The target is a protein from Thermococcaceae annotated as ribosomal protein S16, possibly a single domain of it. Its binding site combines helices and loops, with exposed aromatic side chains and several arginines.

Target sequence: MGVEEVKVVEVRNLRKSLGGREVLRGVNLEVERGEIHGFLGPNGAGKTTTLRNLLGLLRPDAGEVRVFGREPSRDMFRRVGVMFEYEVLNPDWTVIENLLFCSYARGLGEAEAREALERVGFGREHWDKKFKELSKGMKRRVSLASALVHDPELLILDEPTSGLDPTARIEIRTLLLKLKEDGKTVLFSSHDLAEVQKVADRVTVIAGGVTRAVFKVAEVEDLEEAYVEAVGVRT

Starting design, a 74-residue minibinder: MDKKFDKLIKKLFKLLKKANEVKKTDPKKFKKYLPEIDDVIEQLEKEAKKISSENKEYYEFKLINIRSQFVLLR

Computed backbone of the complex, before any changes:
């Protein structure tokens, strides 16, 4: 309980088959406390399958997965906030109703729902709008608020800026940076190198179900060149 | 959209509101809501399995999101 892990997420030689096809063929991923970690790779590389193993939704066929030093279990969600690529909040409910649902489901109250919306800078004038009426960027901001209701230590975000216009992408990245400043650990998946480069401290590259490289963004002179070499793309 | 899945989520929200109203003041009554909440979640799981391939992944993630939230209630 009081153990402070330097590595909040540890994935070692993870293998996983789905429907008879080996999707993960040796994934390694380590996320340090207090960092923003980008899990970068092309669509189909195994990013979502890896995240599902981290969330305890899939069991490894081989290798190890640990979150806060333990195998994934439902109890870890006391300390973990999750945002999926799919917009899973209820489209016909208002923003505040969606946040109240998330708060009450966690045994919390209205104050936590309101605080989560305020934390992501979501204006009170929009709280009574139905979720379906929001722009993609506004929906993403509300979804991030829902992941924050219980004040988690670790955020696991699947494609948090995908499909957004440039302004909305900046806003989401700014929120991720703010979460880091507040002492949170962030792991996010992406297929967009430029987005990862703008916000991540470290990047793990996955292609073909295999970890290809790990970079400290500040230490790499040409991240695009390093990425291309790691993925194995030839022109 | 799946109307039965959406109706169950609405029912779940109503139960959560009632449970939240009594959580601190009447813990015995709060505990009575927990089996009802669990039953609705189980029904949501069954409905998610019935959904067509076109929408299956969306509702799977919706259910996963819901289930991740209920850890603290117990």
């Amino acid at each position: 309980m009081g153990v402070e892990e330097v590595k909040v997420v540890e994935v070692r030689n993870l293998r996983k088959s789905l429907g008879g096809r080996e999707v993960l063929r040796g994934v390694n991923l380590e996320v340090e406390r207090g960092e923003i970690h980008g899990f970068l790779g092309p669509n189909g590389a195994g990013k979502t399958t890896t995240l599902r193993n981290l969330l305890g939704l899939l069991r490894p066929d081989a290798g190890e997965v640990r979150v806060f030093g333990r195998e994934p279990s439902r109890d870890m969600f006391r300390r973990v906030g999750v945002m999926f690529e799919y917009e899973v909040l209820n489209p016909d409910w208002t923003v505040i109703e969606n946040l109240l649902f998330c708060s009450y489901a966690r045994g919390l109250g209205e104050a936590e729902a309101r605080e989560a919306l305020e934390r992501v800078g979501f204006g009170r004038e929009h709280w009574d709008k139905k979720f379906k009426e929001l722009s993609k960027g506004m929906k993403r901001r509300v979804s991030l608020a829902s992941a924050l209701v219980h004040d988690p230590e670790l955020l696991i975000l699947d494609e948090p800026t995908s499909g957004l216009d440039p302004t909305a992408r900046i806003e989401i990245r700014t929120l991720l940076l703010k979460l880091k400043e507040d002492g949170k650990t962030v792991l996010f998946s992406s297929h967009d190198l430029a987005e990862v480069q703008k916000v991540a401290d470290r990047v793990t590259v996955i292609a073909g179900g295999v970890t290809r490289a790990v970079f400290k963004v500040a230490e790499v002179e040409d991240l695009e060149e390093a990425y291309v070499e790691a993925v194995g793309v030839r022109t | 959209m799946d109307k039965k899945f959406d109706k169950l989520i609405k029912k779940l929200f109503k139960l959560l509101k009632k449970a939240n109203e009594v959580k601190k003041t009447d813990p015995k009554k709060f505990k009575k809501y927990l089996p009802e909440i669990d039953d609705v979640i189980e029904q949501l799981e069954k409905e998610a399995k019935k959904i067509s391939s076109e929408n299956k992944e969306y509702y799977e993630f919706k259910l996963i999101n819901i289930r991740s939230q209920f850890v603290l209630l117990r």

The binder's first helix lies against target W93, F101 and Y104. Its third helix runs from the target loop bearing F84, Y86 and V88 toward R74, R78 and R106. All structures and binding effects described here are inferred by computation, not measured. Each candidate is compared with the parent sequence, the best design up to that point, and mutations are always in the binder.

The first candidate carries L12→K/F13→Y/E60→L. Binder L12 touches target F101, F13 nestles among W93, E97, L100, F101 and Y104, and E60 has no lasting contact. Predicted binding is sharply reduced. The tyrosine loses E97 and the lysine remains against F101. Added polarity on this hydrophobic patch is a plausible cause, though no mutation is isolated.

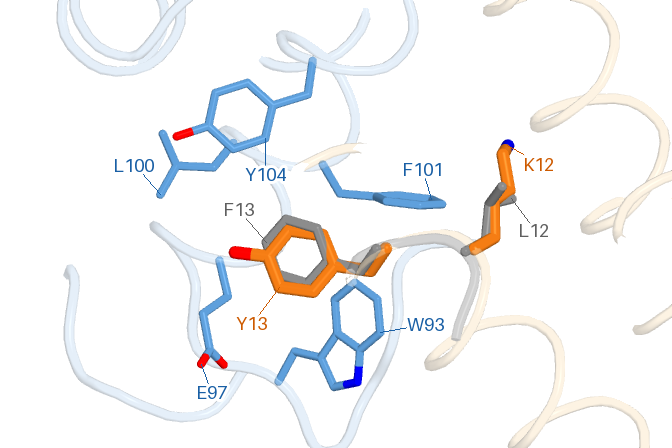
F13→Y and L12→K near target W93, F101 and Y104, with old side chains gray, new ones orange and target residues blue. Throughout, dashed lines are the polar contacts of just the one model drawn; the discussion ignores those that don't recur across predictions.

K23→R replaces a lysine that hydrogen-bonds to the backbone of target G107. Predicted binding is essentially unchanged. Arginine keeps the bond and rests against G107, suggesting that either donor serves.

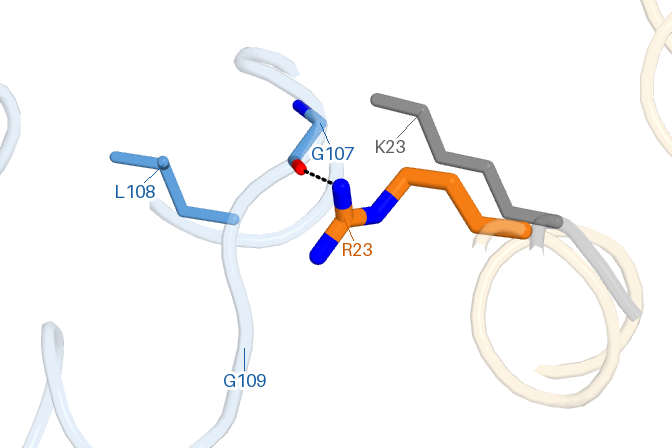
K23→R beside target G107, L108 and G109.

F13→E changes the ring lodged among target W93, E97, L100, F101 and Y104. This candidate is expected to be a far weaker binder. Glutamate retains only W93 and F101, and binder K17 loses Y104. A carboxylate probably covers this patch poorly and is costly to strip of water.

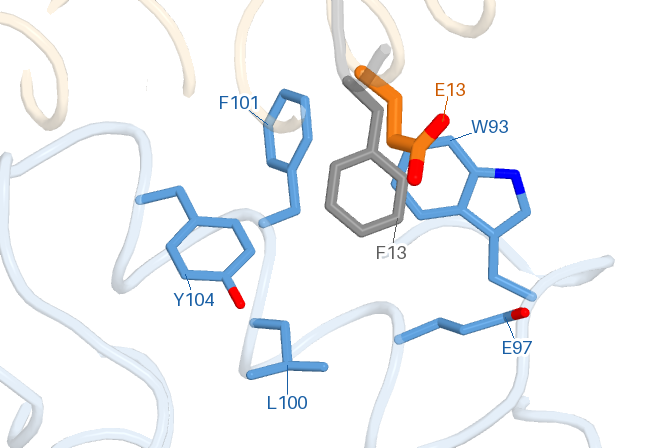
F13→E among target W93, E97, L100, F101 and Y104.

In K17→L/F61→R/V71→L, the original lysine touches target Y104, the phenylalanine F84 and Y86, and the valine R74, D75 and R78. The combination is expected to reduce affinity. Binder L17 keeps Y104, R61 loses F84, and L71 shifts toward F77 while preserving its backbone bond to R78. Binder F13 and E57 also part from Y104 and Y86, respectively, so poorer coverage of the target's aromatics may be responsible.

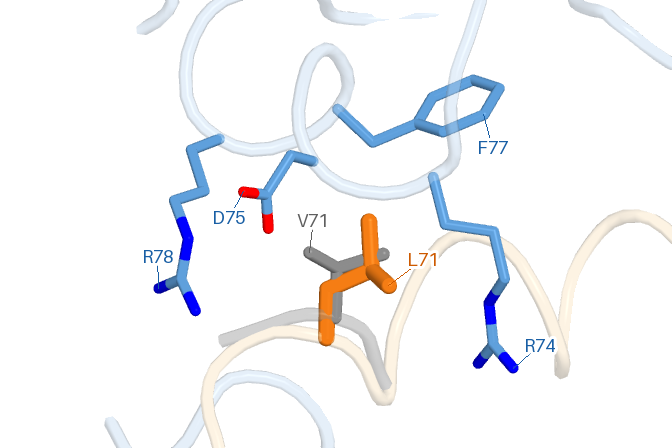
V71→L near target R74, D75, F77 and R78.

Next comes L16→A/K62→W/R67→H. Binder L16 touches target F101, Y104 and A105, K62 meets V88 and hydrogen-bonds to N90, and R67 sits near the like-charged R74. Predicted binding is improved, and this becomes the parent sequence. Tryptophan spreads over target V88, L89 and N90, histidine hydrogen-bonds to R74, and alanine keeps only Y104. Binder D6 gains a hydrogen bond to N90, and K10 reaches W93. Broader loop packing and relief of repulsion are likely contributors, but their shares cannot be separated.

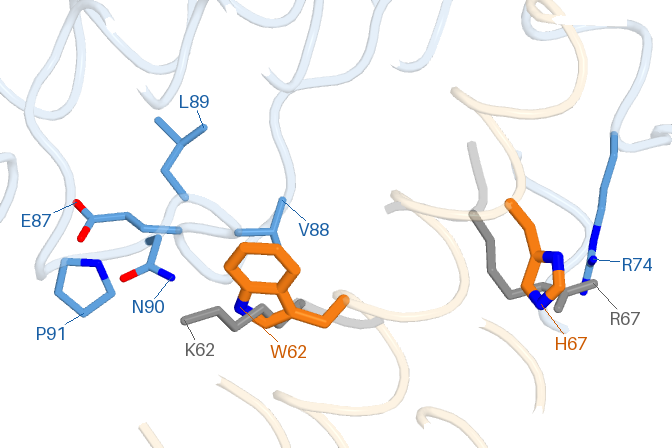
K62→W and R67→H with target R74, V88, L89 and N90.

F61→A/Q69→M/F70→L alters the third helix. In the new parent sequence, F61 touches target R52, L57, F84 and Y86, Q69 touches C102, A105 and R106, and F70 touches F101 and A105. Expected affinity stays about level, and the mutations are not kept. Alanine retains only Y86 and leucine only A105, while methionine adds F101, perhaps offsetting the losses.

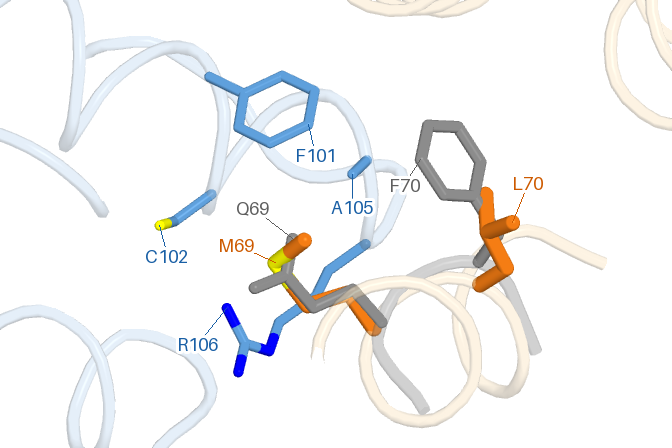
Q69→M and F70→L against target F101, C102, A105 and R106.

F61→L on its own replaces the ring that meets target R52, L57, F84 and Y86. Predicted binding is unchanged. Leucine still reaches F84 and Y86, so an aromatic side chain appears unnecessary here.

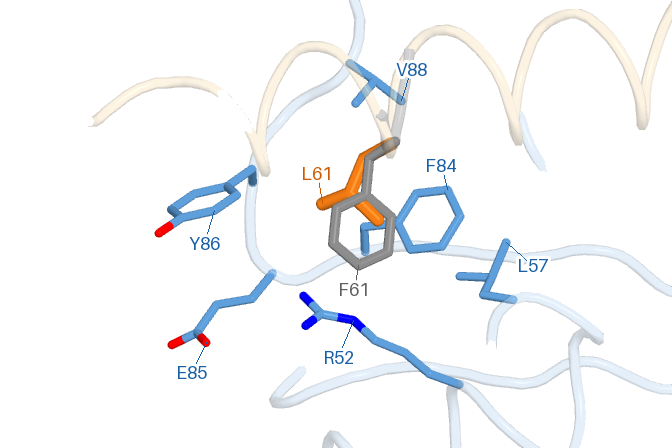
F61→L near target R52, L57, F84 and Y86.

Taken singly, F70→L removes the ring lying on target F101 and A105. The result is expected to be a weaker binder. Leucine holds A105 but loses F101. This supports the idea that binder M69, by reaching F101, compensated in the earlier combination.

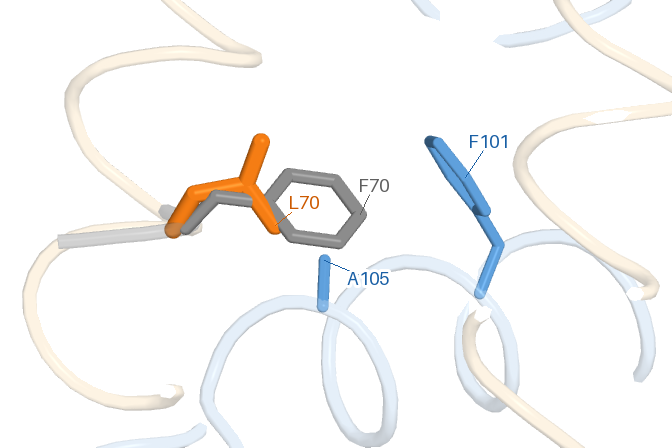
F70→L beside target F101 and A105.

L12→F/Q69→N/F70→M changes two residues that touch target F101, along with the glutamine against C102, A105 and R106. Predicted affinity falls steeply. The binder shifts its pose: F12 meets F101 and A105, N69 hydrogen-bonds to the backbone of target A105, R106 and G107, and M70 has no stable contact. The new bonds apparently do not repay the lost packing at position 70 and the broken hydrogen bonds to target N90 and Y86.

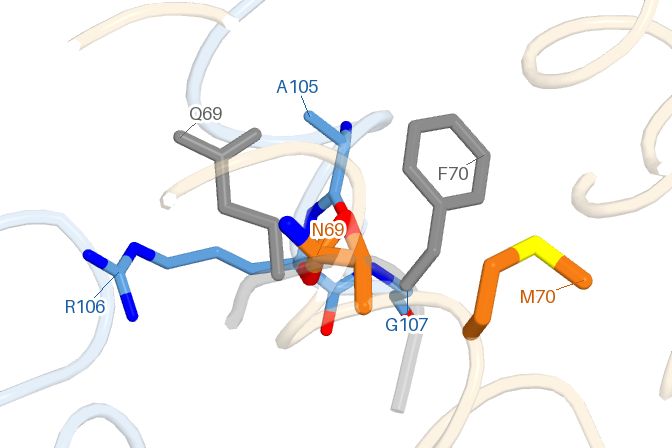
Q69→N and F70→M near target A105, R106 and G107, with the old binder superimposed on the new pose.

F61→N puts a small amide where the ring touches target R52, L57, F84 and Y86. No appreciable change in affinity is expected. Asparagine keeps F84 and hydrogen-bonds to R52, which also gains a salt bridge from binder E60. These polar gains may balance the loss of contact with target Y86.

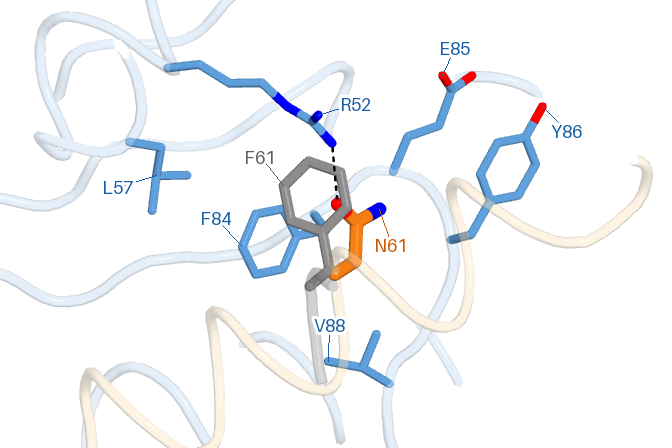
F61→N among target R52, L57, F84 and Y86.

In A16→D/F61→Y/L72→M, the original alanine touches target Y104, the phenylalanine R52, L57, F84 and Y86, and the leucine R78, R106 and H150. Predicted binding is greatly reduced. Aspartate hydrogen-bonds to the A105 backbone and tyrosine to R52, while methionine keeps the leucine's partners. Binder F13, however, loses L100 and Y104, so a charge beside that hydrophobic patch may be the problem.

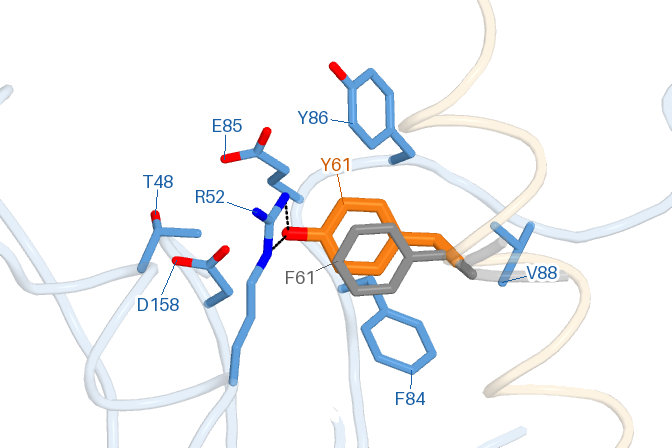
F61→Y near target R52, F84 and Y86.

K17→A/I64→A/L72→R replaces residues resting, respectively, on target Y104, on L57 and F84, and on R78, R106 and H150. Together the mutations are expected to reduce affinity. Both alanines keep their partners, whereas the arginine loses H150 and brings its charge close to target R78. Repulsion and thinner packing could both contribute.

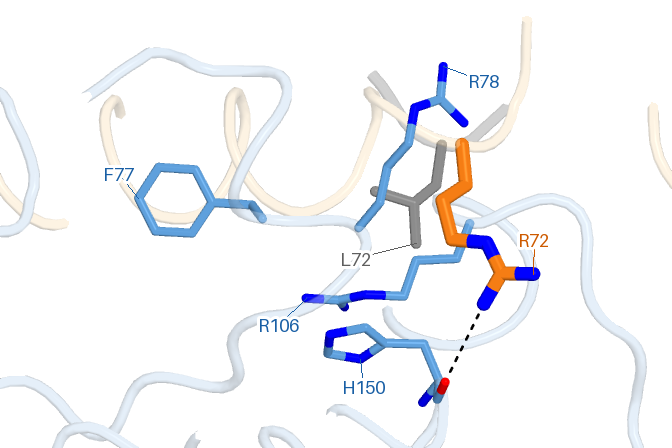
L72→R beside target R78, R106 and H150.

I9→L exchanges the side chain against target W93 for its isomer. The mutation is expected to enhance affinity, and it joins the parent sequence. Leucine touches the same tryptophan, so the contacts do not explain the gain; its different branching may suit the ring or the helix better.

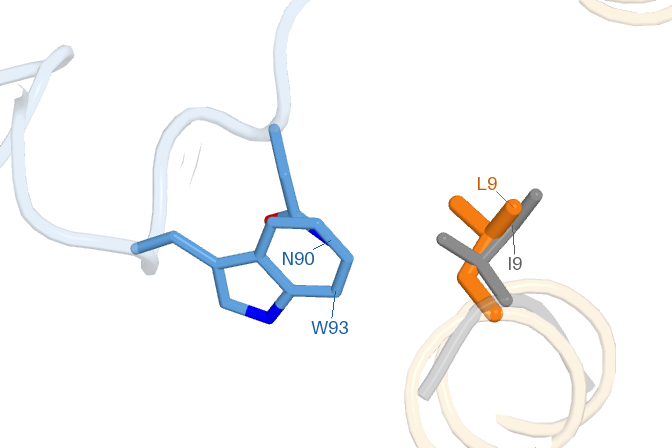
I9→L near target N90 and W93.

S68→M lengthens a residue that touches target F77. Predicted binding is about the same, and serine stays. Methionine extends to V82 and F84, and binder Q69 hydrogen-bonds to R106, but the backbone bond from binder V71 to R78 disappears, possibly cancelling the benefit.

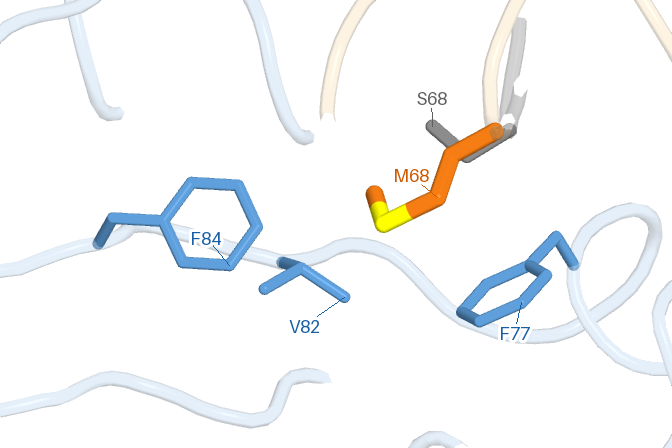
S68→M with target F77, V82 and F84.

With K17→N/K23→N/F61→Y, the residues replaced are a lysine on target Y104, a lysine grazing G107, and the ring now against R52, F84 and Y86. A much weaker binder is expected. Binder N17 keeps Y104, N23 makes no lasting contact, and Y61 trades R52 for L57. These modest changes do not account for so large an effect.

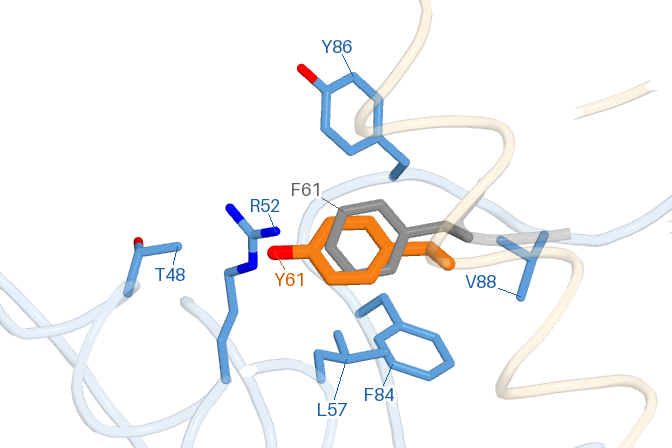
F61→Y among target R52, L57, F84 and Y86.

Another candidate carries D6→I/E57→T/Q69→I. Binder D6 hydrogen-bonds to target N90 near the like-charged D92, E57 forms a salt bridge with R52 and a hydrogen bond with Y86, and Q69 touches C102, A105 and R106. Predicted binding is strongly reduced. Binder I6 only grazes the loop, T57 merely rests on Y86, and I69 exchanges C102 for F101. Losing the polar links is a likely cause.

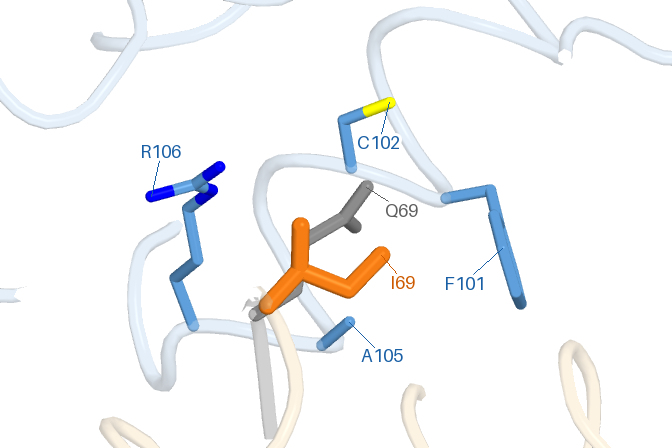
Q69→I against target F101, C102, A105 and R106.

N65→M replaces an amide lying against target F84 and V88. Predicted affinity holds steady, and the parent sequence is retained. Methionine meets the same residues, so its greater hydrophobicity seems to add little.

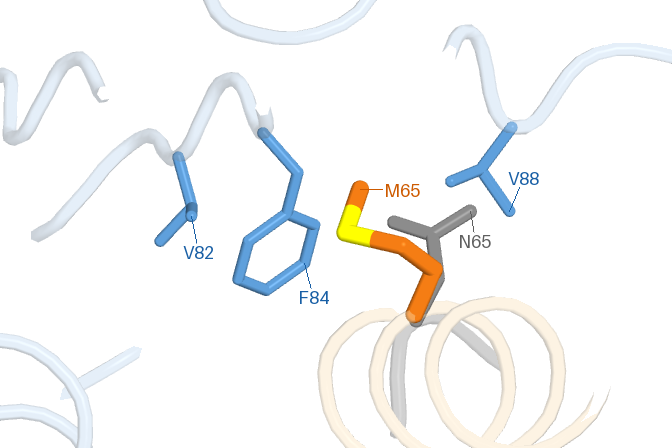
N65→M near target V82, F84 and V88.

The best design carries I9→L/L16→A/K62→W/R67→H. Its interface is modelled with confidence, and it is expected to be a much stronger binder than the starting design.

Final sequence: MDKKFDKLLKKLFKLAKKANEVKKTDPKKFKKYLPEIDDVIEQLEKEAKKISSENKEYYEFWLINIHSQFVLLR

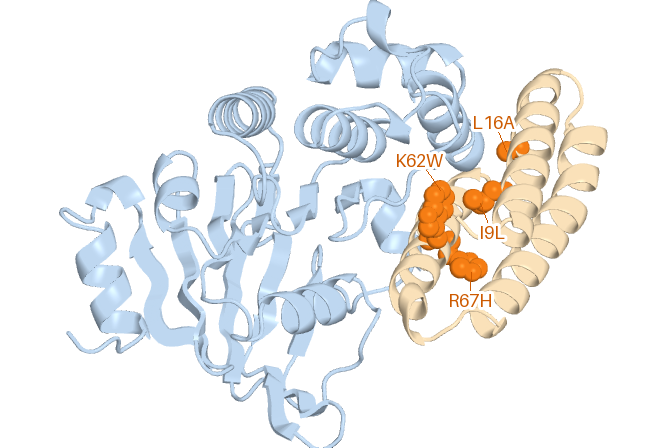
The final complex, with the target pale blue, the binder pale orange and side chains that differ from the start as orange spheres.

The predictions favor a binder that covers the target's W93, F101 and Y104 patch with hydrophobic side chains. Single mutations support phenylalanine at binder positions 13 and 70, and leucine over isoleucine at 9. Tryptophan at 62, over the target's V88 to N90 loop, and histidine at 67, beside target R74, are favored as a set with alanine at 16. Combined mutations suggest keeping the polar links made by binder D6 and E57.

There is more latitude at binder position 61, which accepts leucine or asparagine, at 23, which accepts arginine, and at 65 and 68, which accept methionine. The predictions argue against glutamate at 13 and, less certainly because other mutations came with them, against lysine at 12, aspartate at 16, tyrosine or arginine at 61, and a positive charge at 72 facing target R78.